An exposed β-sheet poses a mixed chemical problem: its nonpolar side chains invite burial, while its free backbone groups need hydrogen-bond partners once water is displaced. The site on bacterial large ribosomal subunit protein bL21 presented both to a 63-residue minibinder made of two helices and a connecting loop. All structures and binding effects described here were computed and would need confirmation by experiment.

Target sequence: MFAVIKTGGKQYSVTAGDTITVMALEGAAGDKITFDEVLFVGAEGSAKIGAPLVAGASVTGEIAEQARSPKTLSFKKRRRQNSKRKRGHRQDLTIVRITGIEAGA

Starting binder: SQEEAAAESRMIRRILARIMEILMELIEMLREGEYVDPENTRRTIMRLSNFGIRLIRRMRRLQ

Folding the sequences together gives this model.
Amino acid sequence: MFAVIKTGGKQYSVTAGDTITVMALEGAAGDKITFDEVLFVGAEGSAKIGAPLVAGASVTGEIAEQARSPKTLSFKKRRRQNSKRKRGHRQDLTIVRITGIEAGA
Amino acid sequence: SQEEAAAESRMIRRILARIMEILMELIEMLREGEYVDPENTRRTIMRLSNFGIRLIRRMRRLQ
């Protein structure tokens, strides 16, 4: 069973035991968190679909680490003559260990 | 029965439509190069695609 969640404007697929890196969340390592924006739950032979969210579904996790990204190499196709605009950028990130999925009603 | 197969086919089509919506948003994110966890993004695309393929095969068995 897997779920697709939305957090920080980004979408992630998760199963129990997965580790994901998301846009920064408040908290410290060891804190329990819950993602309630669940877009899709896929299970063997079935699915629950959101319109846009799956009612009653949630994903639980534990904060593993608060970190900053390494220097990113964004591939931007805005203007070739302005390549100097894209330099290294670090983001505040949260590493989350997924502990469980509640598929909802 | 024919009614049960038709209902299952309609359900599968709705699920596939949802998968396509999510995949299109993920593909757009990849095109812009604005992703935080690229390995998870790739895994998500593969998971949803494989799930969709299994549903298409099931729908074909319903004729």

Mutations always refer to the binder, and target residues are marked as such. Each mutant was built on and compared with the reference, the best design up to that point, initially the starting binder.

In Y35D+N40Q, the loop tyrosine had no lasting target contact, whereas N40, in the second helix, lay against target Y12 and hydrogen-bonded to the backbone of target S13. Introducing the pair brought a decline in predicted binding. The binder shifted position, and neither new residue engaged the target. Glutamine's extra methylene may have misplaced the amide, although Y35D could also have contributed.

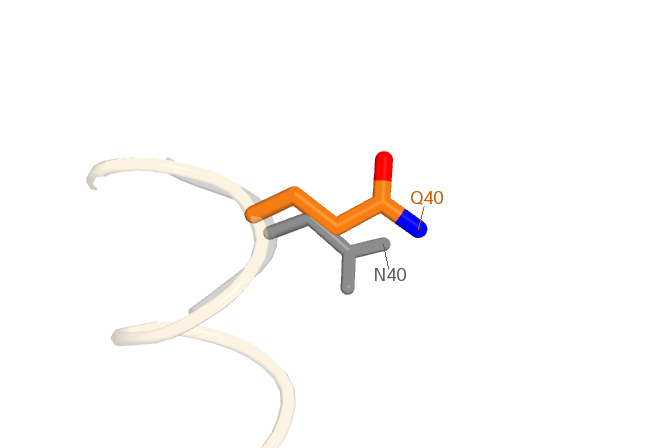
N40Q, with the old binder overlaid on the new pose (old side chain gray, new orange); target residues, blue in close-ups, are too distant to appear. In every panel, a dashed line is a polar contact in that particular model; the text counts only contacts that most of the models share.

S9I+I22L altered the first helix, where S9 had no steady partner and I22 rested on target F40. With these mutations, the complex was predicted to form more readily, and the mutant became the reference. L22 reached target L39 as well as F40, while I9 stayed free and binder E25 lost its salt bridge to target K6. Leucine's branching may have fitted the patch better, but its effect was not separated from that of S9I.

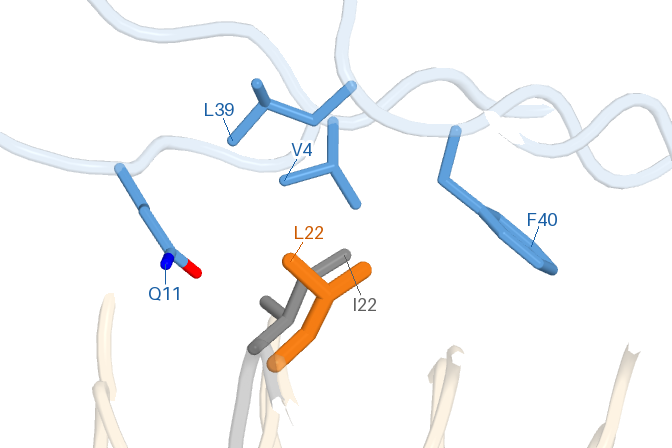
I22L beside target V4, Q11, L39 and F40.

L22F enlarged the leucine lying against target L39 and F40. The mutation left predicted affinity about the same and was not kept. The ring also reached target V4 and Q11, but binder R18 lost its bonds to the backbone of target G50 and P52, suggesting that gains and losses cancelled.

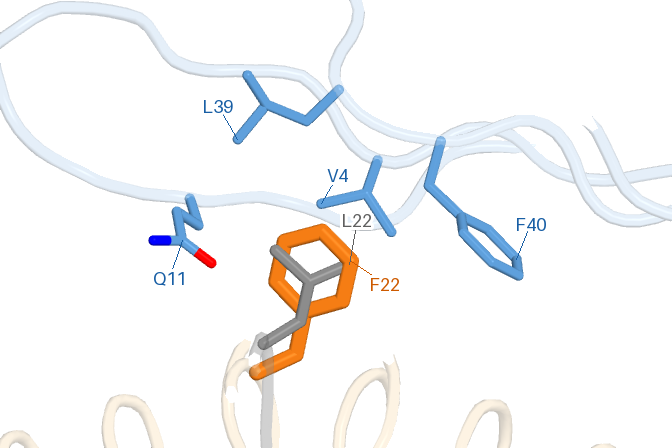
L22F beside target V4, Q11, L39 and F40.

Y35D+R47L changed the free loop tyrosine and a second-helix arginine that touched target F2, hydrogen-bonded to target S13 and paired with target D18. Relative to the reference, modelled binding deteriorated. L47 retained only the F2 contact, and binder R43 took over the salt bridge. The missing hydrogen bonds were a plausible cause, though Y35D again clouded the attribution.

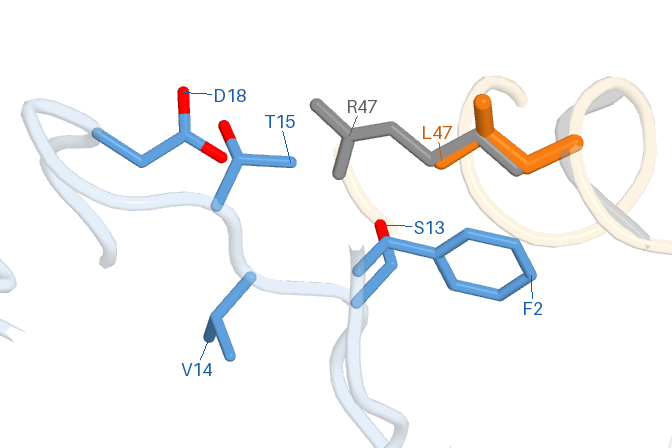
R47L with target F2, S13 and D18.

R43V replaced a second-helix arginine that only grazed target S13 and D18. Its computed effect on binding was neutral, and the reference stood. Valine merely brushed target S13, so little had apparently depended on the longer, charged side chain.

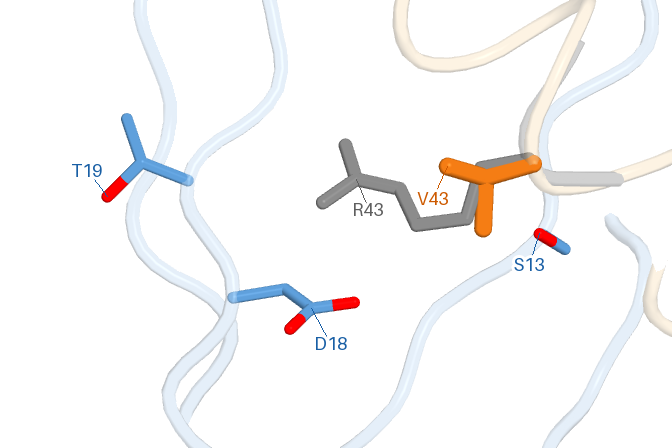
R43V near target S13, D18 and T19.

I15W+R18E changed two first-helix residues: I15 nestled among target F40, A47 and I49, while R18 lay along target I49 and bonded to the backbone of target G50 and P52. Afterwards, the binder was predicted to hold the target far more loosely than the reference did. Both new residues touched only target I49, and binder D37, R47 and F51 also lost contacts. Glutamate cannot donate hydrogen bonds to backbone carbonyls, and tryptophan may have been too bulky at position 15.

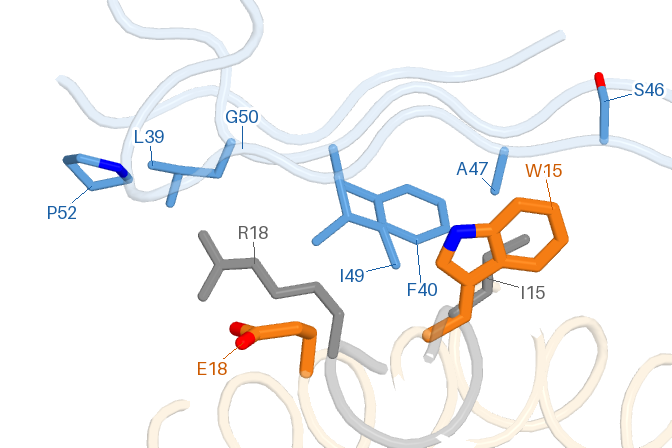
I15W+R18E with target F40, A47, I49, G50 and P52.

I19F+R43P replaced a first-helix isoleucine resting on target F40, together with the peripheral R43. Introducing them produced a steep decline in predicted binding. No reliable arrangement of the complex emerged, so new contacts could not be assigned. Since valine had been tolerated at position 43, helix disruption by proline or crowding by F19 seemed likelier than loss of the arginine.

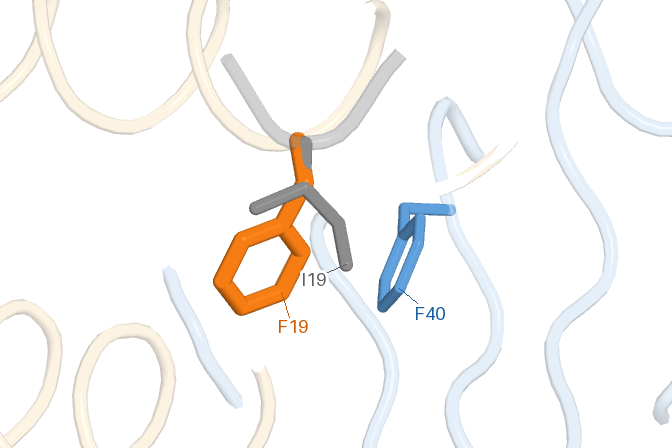
I19F beside target F40.

T44V exchanged a hydroxyl for a methyl group in the second helix, where threonine hydrogen-bonded to both the backbone and side chain of target S13. The resulting complex was expected to form less readily. Valine lay against target V4, Y12 and S13 without those bonds, and binder R47 lost its own bond to the S13 backbone. Because the two side chains are similar in size, the result pointed to the hydroxyl as the useful feature.

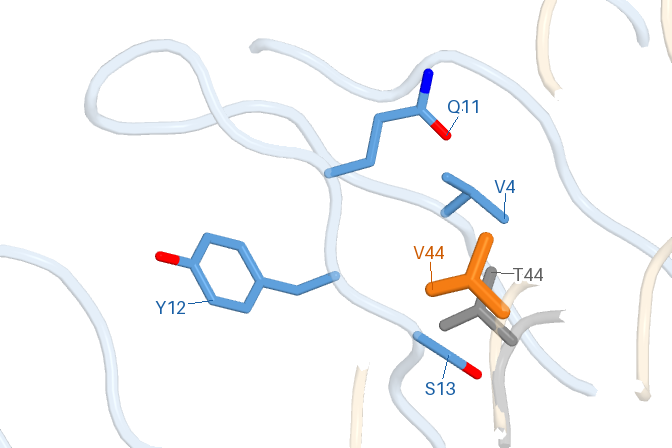
T44V with target V4, Q11, Y12 and S13.

In M29E+N40Q, the first-helix methionine had leaned on target K10, and the asparagine had engaged target Y12 and S13. The mutations severely compromised predicted affinity. The binder sat differently, with neither new residue in steady contact, and the conceivable salt bridge from E29 to target K10 did not form. N40Q had again accompanied displacement, which cast suspicion on it without isolating it.

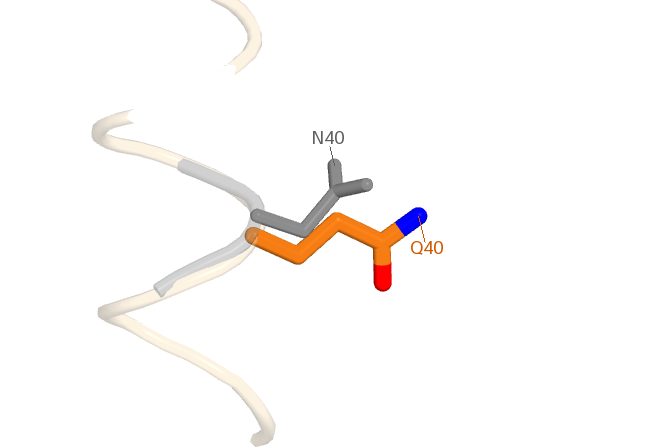
N40Q, with the old binder overlaid on the new pose and no target residue within range.

E25F+D37E changed a first-helix glutamate hydrogen-bonded to target Q11 and a loop aspartate that touched target Y12 and T21, bonding to the latter's backbone. Compared with the reference, computed binding deteriorated sharply. The binder adopted another placement, in which neither replacement held the target. Glutamate preserved the charge at position 37, so its added length, or the loss of polarity at 25, may have been responsible.

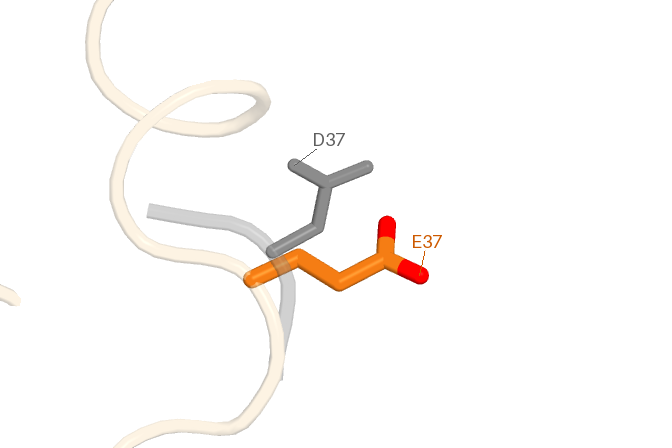
D37E, with the old binder overlaid on the new pose and no target residue nearby.

R18W+L22A replaced the arginine that engaged target I49, G50 and P52 and the leucine on target L39 and F40. The predicted effect on binding was neutral, and the pair was not retained. W18 spread across target V4, L39, F40 and I49, while A22 scarcely reached target Q11. The indole probably compensated by covering the surface that leucine had vacated.

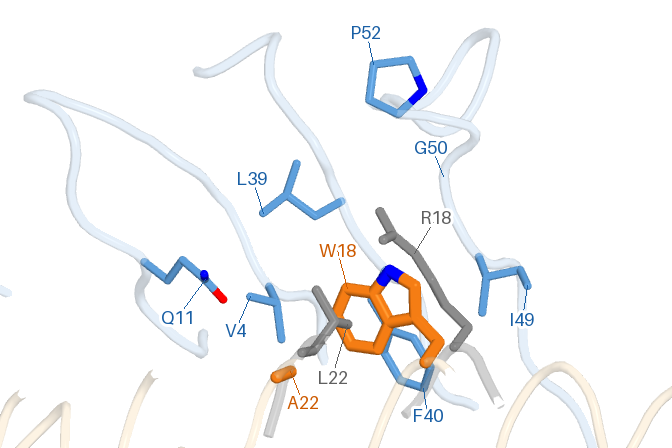
R18W+L22A with target V4, Q11, L39, F40 and I49.

R18L+L48V changed the same arginine and shortened a second-helix leucine seated on target F2 and F40. This binder was expected to hold the target much more loosely than the reference. Its placement was too uncertain for contacts to explain the result, though shortening side chains on both helices may have left the nonpolar patch poorly covered.

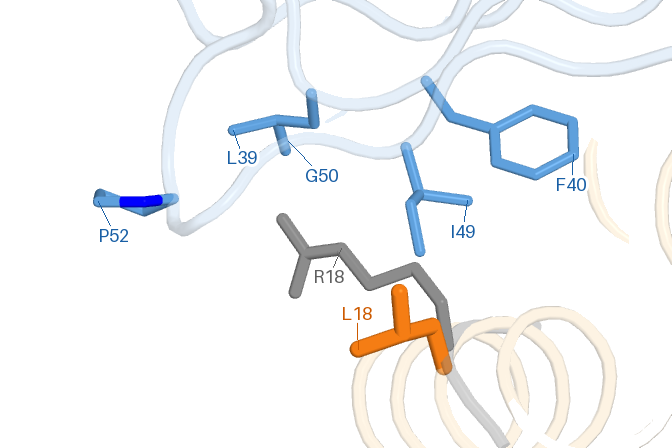
R18L, overlaid on the earlier design's pose, with target L39, F40, I49, G50 and P52.

Y35A+R42Y altered a loop residue and a second-helix residue, neither in steady contact with the target. Introducing them gave an improvement in predicted binding, and this mutant became the reference. The replacements also stayed clear of the target, so contacts did not explain the gain.

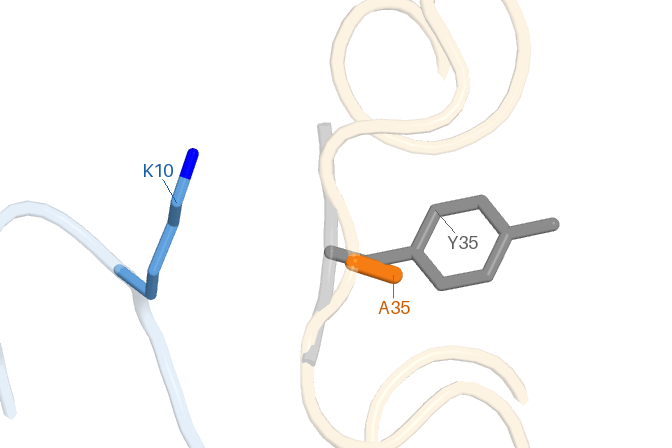
Y35A near target K10.

N40K+T44L replaced two residues that hydrogen-bonded to the backbone of target S13. With both mutations, the complex was predicted to form far less readily. The binder moved, and neither new side chain found a lasting partner. The short polar residues had probably helped to align the second helix with the target strand.

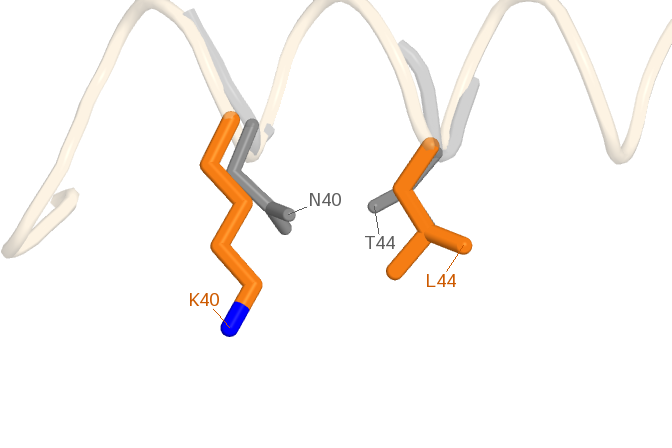
N40K+T44L, with the old binder overlaid on the new pose and no target residue close enough to show.

L26S replaced a first-helix leucine that only skimmed target Q11. The mutation boosted predicted affinity and was carried into the reference. Serine hydrogen-bonded to target Q11, as did the backbone of binder L22, while binder E25 gave up its bond there. L22 also reached target V4, and binder R18 bonded to the backbone of target L39. A small hydroxyl side chain apparently suited the glutamine amide and let the helix settle.

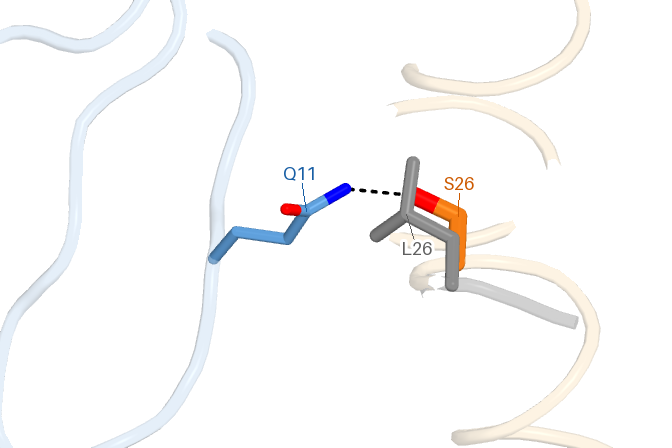
L26S beside target Q11.

G33T+T44L changed a loop glycine in glancing contact with target F75 and the threonine bonded to target S13. The computed effect on binding was unfavorable. T33 had no steady partner, while L44 touched target V4, Q11, Y12 and S13 but made no hydrogen bonds. As with valine, broader packing seemed a poor exchange for polar bonds, although G33T may have shared the cost.

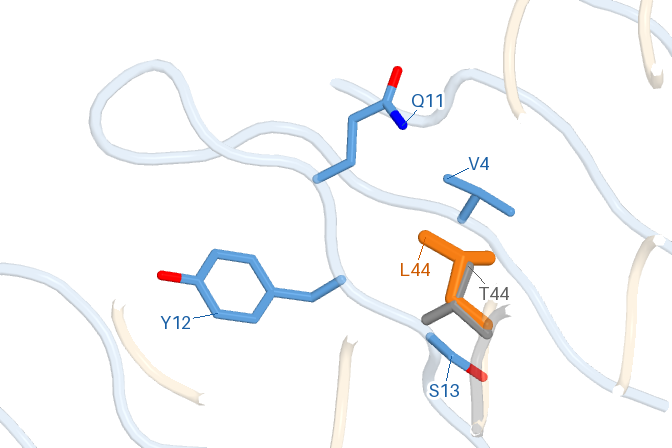
T44L with target V4, Q11, Y12 and S13.

R18W+M29L replaced the arginine now bonded to the backbone of target L39, G50 and P52, and the methionine on target K10. The mutations left predicted affinity essentially intact and were not adopted. W18 kept the bond to target L39 and lay against target L39, I49, G50 and P52, while L29 only brushed target K10 and Q11. The indole's broad face may have offset the lost bonds and the reduced packing of binder R14, I15 and L22.

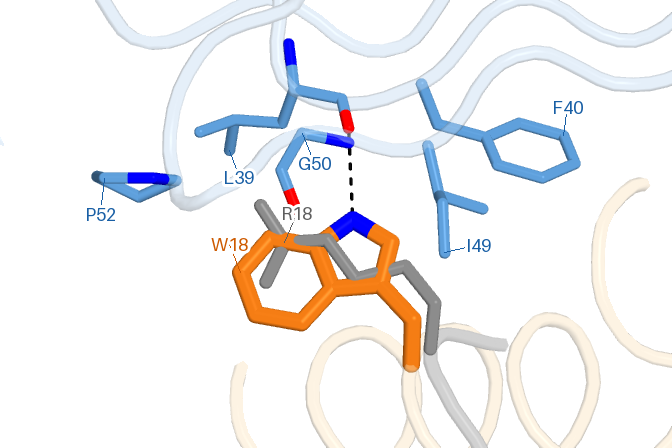
R18W with target L39, F40, I49, G50 and P52.

The best design overall carried S9I+I22L+L26S+Y35A+R42Y and was predicted to bind far better than the starting binder, with a confidently modelled interface.

Final binder: SQEEAAAEIRMIRRILARIMELLMESIEMLREGEAVDPENTYRTIMRLSNFGIRLIRRMRRLQ

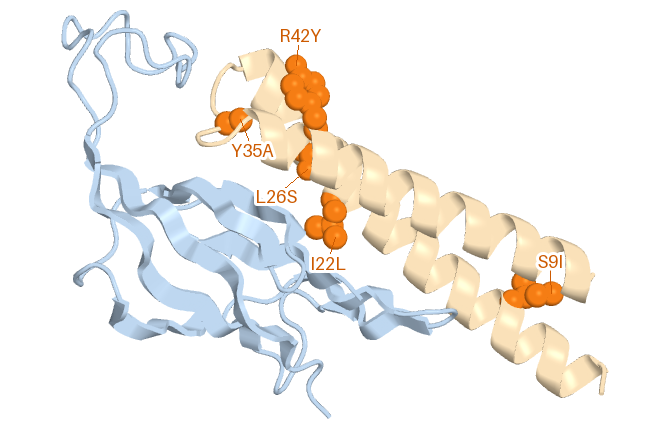
The final complex, with the target pale blue, the binder pale orange and side chains that differ from the start as orange spheres.

The predictions favored a binder that covered the target's nonpolar patch around F2, V4, L39, F40 and I49 with its own I15, I19, L22, L48 and F51. Position 22 also accepted phenylalanine, or alanine alongside W18. Position 18 suited a large side chain able both to pack and to donate a hydrogen bond, either arginine or tryptophan. Along the target's polar strands, the preferred residues were short and polar: S26 for target Q11, D37 for target T21, and N40 and T44 for target S13, with the longer R47 bridging to target D18. Single mutations supported this directly only at 26 and 44.

The predictions argued against nonpolar replacement of T44 and, on the weaker evidence of paired mutations, against lengthening D37 or N40, removing R47, enlarging I15 or I19, shortening L48, placing acidic residues at 18 or 35, or putting proline in the second helix.